# Antibody Side Chains at the Surface of a PadR Domain

The target is the PadR transcription regulator N-terminal domain-containing protein from Ignavibacteria: MKFLSRKEELILLTIWKLKNNAYGVTIREQIADSTGKYWSIGAVYDVLDRLVSKGYLYAESSQPTAERGGKSKRFYFLTKKGHNLLLEIKSLEESMWADLPSPLLKKS

The starting antibody Fv is: VH: EVQLVESGGGLVQPGGSLRLSCAASGYTFSKYDIHWVRQAPGKGLEWIGGIDIIEDFTIFSPKFKGRFTISADTSKNTAYLQMNSLRAEDTAVYYCARLDYGSYFDYWGQGTLVTVSS VL: DIQMTQSPSSLSASVGDRVTITCRASSSNIFADYHWYQQKPGKAPKLLIYSASTLQSGVPSRFSGSRSGTDFTLTISSLQPEDFATYYCQQDGRRLTFGQGTKVEIK

Modelled complex:
């Protein structure tokens, strides 16, 4: 099983939540709402590029039109590989949280 | 070498408008957010807002939303701060700064002074 | 909005003193962090420490940063003449806001 960074996992979940409307602006807005943190352009796009390279996402561009000012948008989608990896990580975490004993805590 | 150079400051009457420029060099302009921060005389730093140059998307401190706009021209590697309906309390040195991937400001311009006075 | 309280607002110290400046957030956010800047009169701010404890390149090792819960601390272990300046913290939560500043003056 491959491990994801926290940032990678959060971005995959964000794209899943956005369905067919995941692009730079919507991803940055959703992740900021979910985490309470402003994510820089580099932090988001670097992770997106890495997830595409690993095969967990794929990207498609919309066609530019005069009505949209000639701008295209790069949309991101989960692959089956990315979706399955998220489910495997969730299952592992549920197993590790299961049956935890009372903690032996020291004064902090 | 990364450089940011502000220009366009000066004296303006209350109610007036002014556009500041932030010329960037030494890096790929579209790879980093540009933000504006101001400092009134003898006061602390105040974050105004910033721009995602790729998406042409801005965020603002609620205090400035509606009066100020931020834009960029990638052909000139320049970000702009358009300030409207200026008031005496807008008198400050205005800095532009580059936001690093970790959400901190790694490079700053020298600042440009805006004075709003009758 | 998360309120940030930087303390003290000013302090007087001598060369060689240990100086501690604290920035406190009104609530916790495990994804957000704090960054520290130094500003000398008439100059732009300069990044000292990012991500609470990582020194920016070229910053002397007498500067250090730490985090305990919602408290973020900048420490200068042995104050030097060039360290007399105003120091700001900056949060990277939903809004990129600064603390009000701490002026470090010669005693």

The site centres on the target loop from G36 to S40, flanked by helices bearing V25, R28, I41 and Y45. Antibody residues carry the prefix H: (heavy) or L: (light) and are numbered sequentially along each chain; target residues have no prefix. Initially, CDR-H1 and CDR-H2 face R28 and I41, CDR-H3 lies along Y38 and S40, and the light chain meets T35 through Y38.

All structures and binding outcomes here are computed, not measured. Each candidate is built from and compared with the incumbent, the best design so far.

## 1. H:Y32P

H:Y32, in CDR-H1, only grazes I41. With proline in its place, the modelled interface improves, and H:Y32P enters the incumbent.

The proline makes no lasting target contact. H:E55 gains packing against I41, while H:D33 loses its contacts with R28 and I41. Proline may reshape the loop, but these shifts do not readily explain the gain.

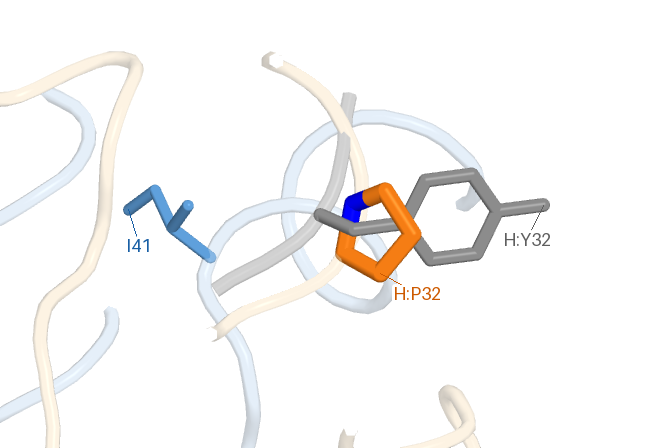
H:Y32P beside I41, with the old side chain in gray, the new one in orange and the target in blue. Only one of the repeated predictions is pictured each time, with dashes for its possible hydrogen bonds; a bond that most other predictions lack is treated as absent in the text.

## 2. H:D33W, H:D56N and L:L96P

H:D33 hydrogen-bonds to Y38, H:D56 in CDR-H2 brushes K71, and L:L96 in CDR-L3 packs against Y38. Changing all three brings a large predicted loss.

No reliable pose emerges. Two changes disturb neighbours of Y38, a plausible cause, but this candidate cannot separate their effects.

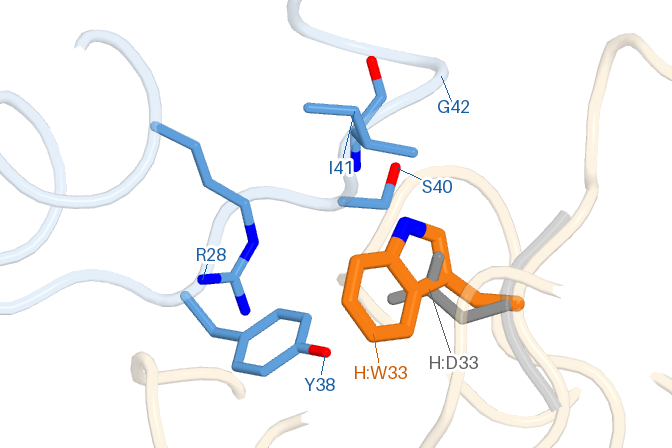
H:D33W, overlaid on the earlier design's pose, with R28, Y38, S40, I41 and G42.

## 3. L:N29G

In CDR-L1, L:N29 hydrogen-bonds to the backbone of T35 and G36. The modelled interface deteriorates when it becomes glycine.

Glycine keeps no steady hold on the target, and L:R94 loses its packing on A32. Removing the side chain probably leaves this edge of the site unsupported.

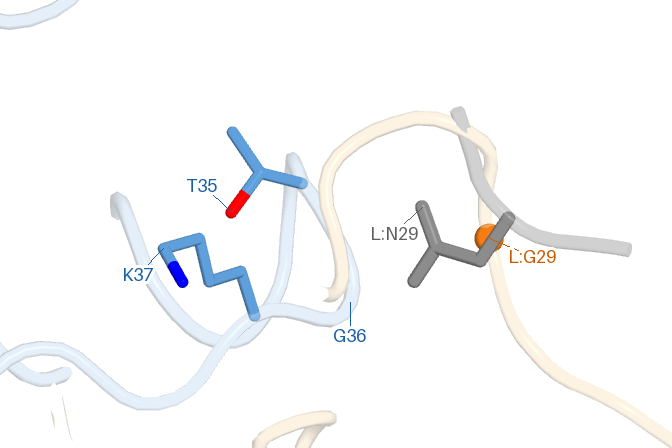
L:N29G near T35, G36 and K37.

## 4. L:F31Q

The ring of L:F31, also in CDR-L1, rests against R6, L10, T35 and K37. Glutamine here produces a large predicted loss.

The complex cannot be modelled with confidence. Leucine and the aliphatic stems of arginine and lysine offer a nonpolar surface, which a flexible amide probably covers poorly.

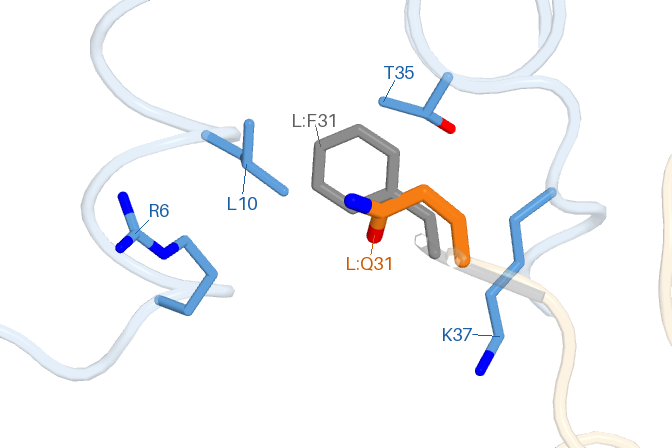
L:F31Q among R6, L10, T35 and K37.

## 5. H:D52F

H:D52, in CDR-H2, packs against I41 and in the starting design also paired with R28. With phenylalanine, the modelled interface deteriorates sharply.

The placement of the antibody becomes uncertain. Although a ring might suit isoleucine, it is probably too bulky here and offers R28 no countercharge.

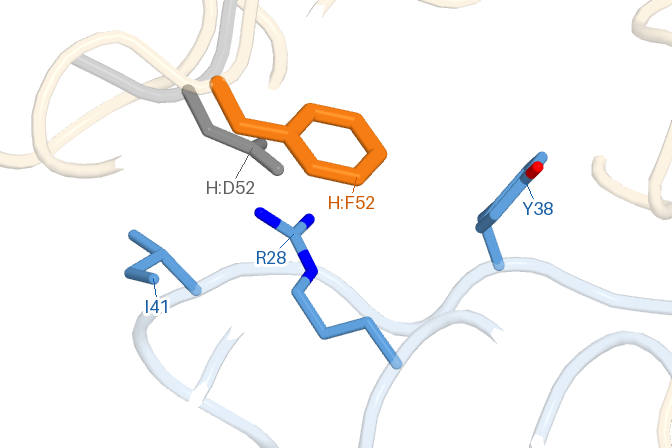
H:D52F with R28, Y38 and I41.

## 6. H:D33F

This candidate changes only H:D33, the CDR-H1 residue hydrogen-bonded to Y38. The predicted loss is large.

No dependable pose is found. Phenylalanine cannot make that hydrogen bond and may crowd the target loop. Tryptophan could have caused similar crowding in candidate 2.

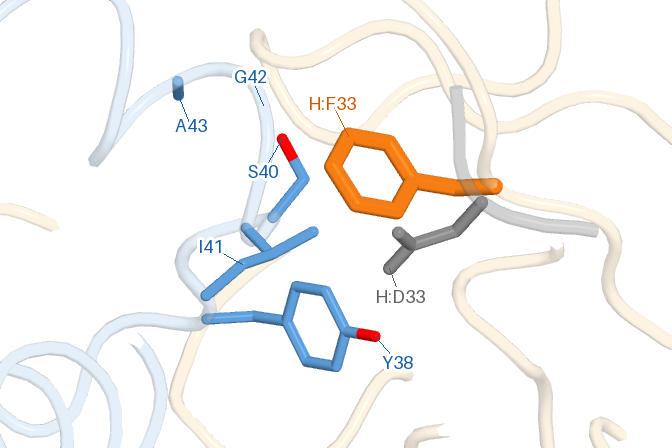
H:D33F, overlaid on the earlier design's pose, with Y38 and S40 through A43.

## 7. H:D52E

Glutamate keeps the charge of H:D52, which lies against I41, and adds one methylene. The modelled interface deteriorates severely.

Again the pose is unresolved. Taken with H:D52F, this suggests that charge alone is insufficient and that the position needs a short side chain.

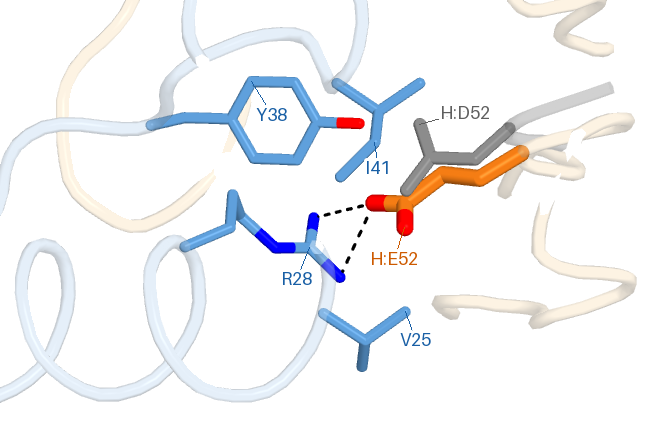
H:D52E with V25, R28, Y38 and I41.

## 8. L:L96P

The leucine that packs against Y38 from CDR-L3 now becomes proline on its own. A large predicted loss follows.

No convincing complex forms in the model. Proline shortens the nonpolar support for Y38 and may distort the loop. This change could by itself account for candidate 2.

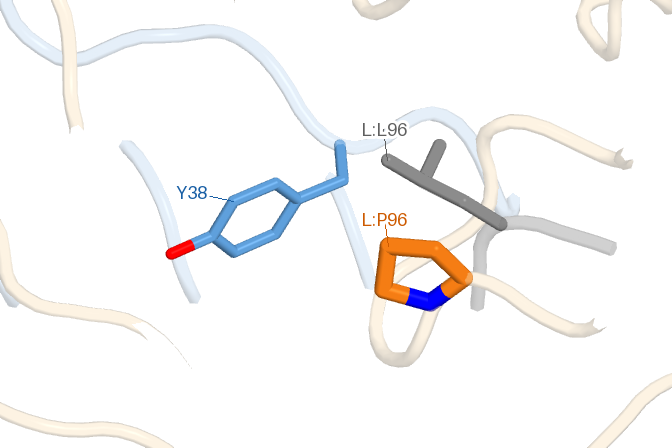
L:L96P beside Y38.

## 9. H:D56E, L:D92H and L:R94L

H:D56 lightly touches K71. In CDR-L3, L:D92 forms a salt bridge with K37 and a backbone hydrogen bond with Y38. L:R94 pairs with E29 and D33, packs on A32 and G36, and hydrogen-bonds to G36 backbone to backbone. Together, the changes make the modelled interface deteriorate steeply.

The candidate has no trustworthy pose. Removing complementary charges from CDR-L3 is a likely cause, though no change is isolated.

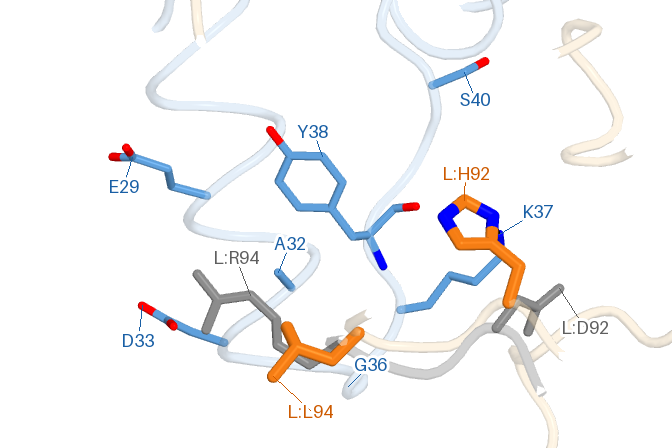
L:R94L and L:D92H with E29, D33, G36, K37 and Y38.

## 10. H:K31R, H:F57L and L:D92H

H:K31 in CDR-H1 has no persistent target contact, H:F57 in CDR-H2 covers V25 and E29, and L:D92 engages K37 and Y38. The combination gives a large predicted loss.

The binding geometry is left undefined. L:D92H recurs from candidate 9, casting suspicion on the loss of its charge, but leucine may also cover V25 less well than phenylalanine.

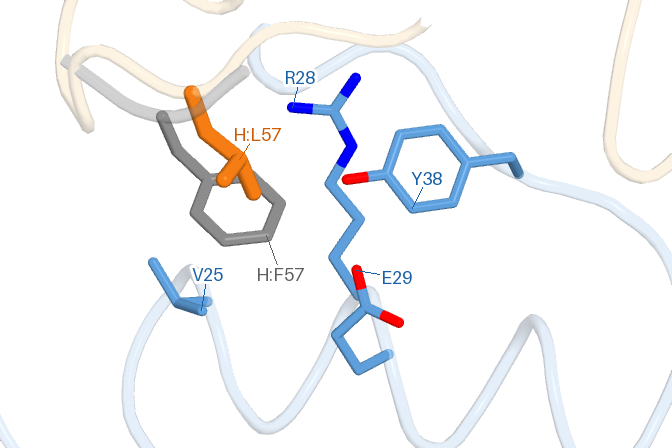
H:F57L with V25, R28, E29 and Y38.

## 11. H:E55Y

H:E55, in CDR-H2, packs on V25, I41 and Y45, hydrogen-bonds to Y45 and forms a salt bridge with K73. Tyrosine yields a predicted gain and is carried forward.

The ring lies against I41, G42 and Y45. Elsewhere, H:D33 switches its hydrogen bond from Y38 to S40, H:W47 replaces H:H35 against Y38, and H:Y101 packs on S40. Broad aromatic packing apparently outweighs the lost polar contacts.

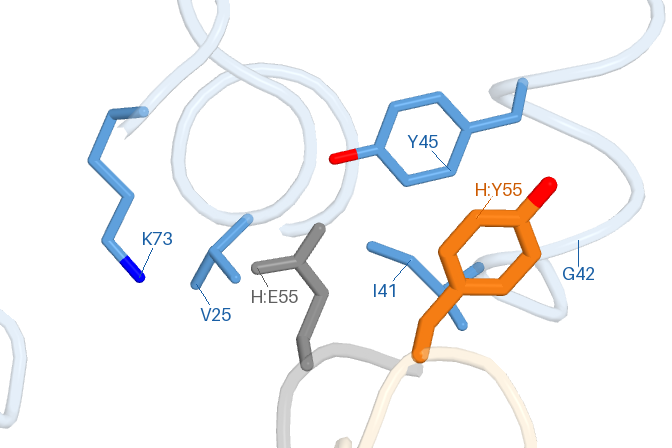
H:E55Y with V25, I41, G42, Y45 and K73.

## 12. H:P32Y, H:T58S and H:D100G

Neither H:P32 nor H:T58, in CDR-H2, holds the target steadily, while H:D100 in CDR-H3 skims S40. The modelled interface improves, and all three changes enter the incumbent, undoing the earlier proline.

H:G100 hydrogen-bonds to S40 through its backbone, H:Y32 grazes I41, and H:S58 makes no steady contact. H:D33 regains R28 and I41 but releases S40; H:W47 leaves Y38 and H:Y55 leaves I41. Glycine may let CDR-H3 approach more closely, although no single change can be credited.

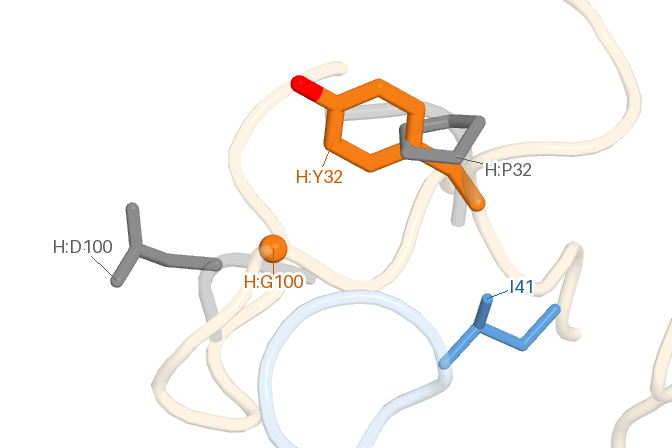
H:D100G and H:P32Y, shown with I41.

## 13. L:N29Y

Tyrosine replaces the asparagine that hydrogen-bonds to the T35 and G36 backbone. The modelled interface is essentially unchanged, so the incumbent stays.

The ring packs on G36. The heavy chain gains contacts with Y45 and Y38, while L:F31 loses a backbone hydrogen bond to K37 and L:R94 its packing on G36. Given the result with glycine, either packing or hydrogen bonding seems able to support this edge.

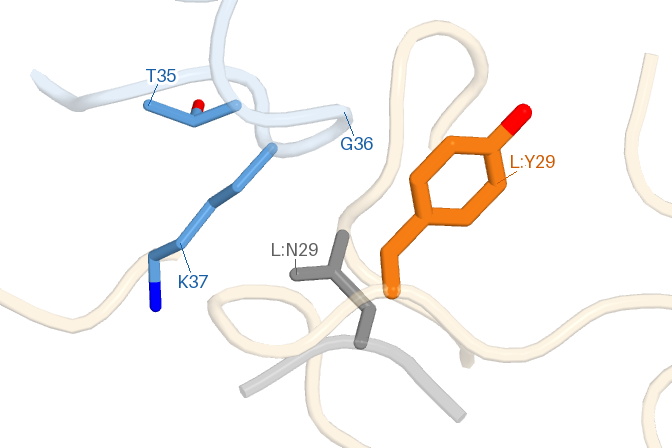
L:N29Y near T35, G36 and K37.

## 14. H:D52T, L:A32Q and L:D92Y

H:D52 now pairs with R28 and packs on I41. L:A32 in CDR-L1 brushes K37, with which L:D92 forms a salt bridge. The result is a large predicted loss.

No credible pose remains. Removing the acidic partners of both R28 and K37 is a plausible explanation, but the individual contributions are unknown.

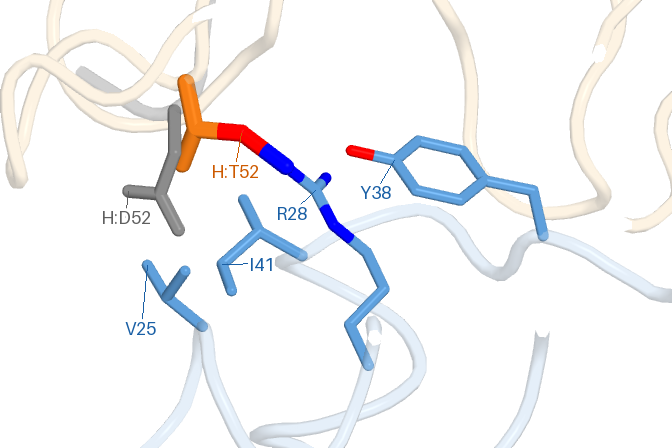
H:D52T with V25, R28, Y38 and I41.

## 15. H:Y32N

The restored H:Y32, in marginal contact with I41, becomes asparagine. There is no appreciable predicted gain or loss, and tyrosine is retained.

Asparagine likewise just reaches I41, while H:Y101 adds packing on A43 and a hydrogen bond to D46. The ring at H:Y32 therefore seems dispensable.

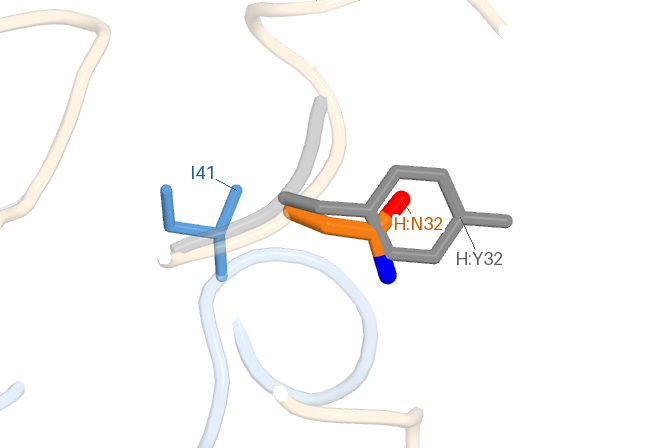
H:Y32N beside I41.

## What the predictions favor

The best design is candidate 12, which differs from the start by H:E55Y, H:T58S and H:D100G: VH: EVQLVESGGGLVQPGGSLRLSCAASGYTFSKYDIHWVRQAPGKGLEWIGGIDIIYDFSIFSPKFKGRFTISADTSKNTAYLQMNSLRAEDTAVYYCARLGYGSYFDYWGQGTLVTVSS VL: DIQMTQSPSSLSASVGDRVTITCRASSSNIFADYHWYQQKPGKAPKLLIYSASTLQSGVPSRFSGSRSGTDFTLTISSLQPEDFATYYCQQDGRRLTFGQGTKVEIK

Its predicted gain over the starting antibody is large, although the modelled interface is only moderately confident.

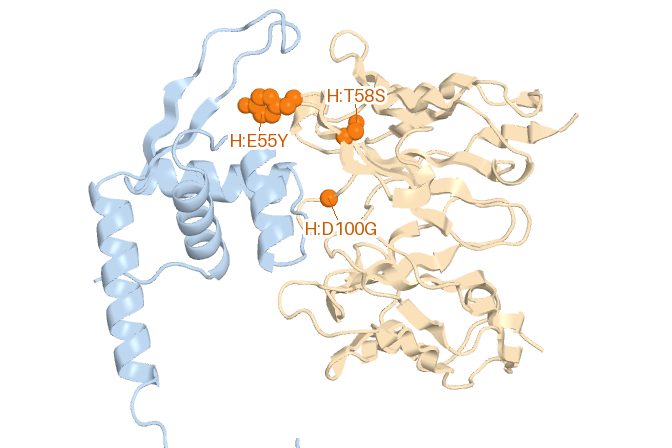
The final complex, with the target in pale blue, the antibody in pale orange and side chains that differ from the start as orange spheres.

The predictions favor short acidic side chains at H:D33 and H:D52, facing R28 and I41, and a nonpolar one at L:L96, beside Y38. They favor aromatic rings at L:F31, over L10 and K37, and at H:Y55, which finally packs on Y23, V25 and K73 and hydrogen-bonds to the R74 backbone. The L:N29 position accepts asparagine or tyrosine, and H:Y32 tolerates varied chemistry.

Less certainly, since they were changed only in combinations, the predictions favor an acid at L:D92 for K37, a base at L:R94 for E29 and D33, a ring at H:F57 over V25, and glycine at H:G100 against S40.

The changes they disfavor are added bulk at H:D33 or H:D52, proline at L:L96, glutamine at L:F31 and removal of the L:N29 side chain.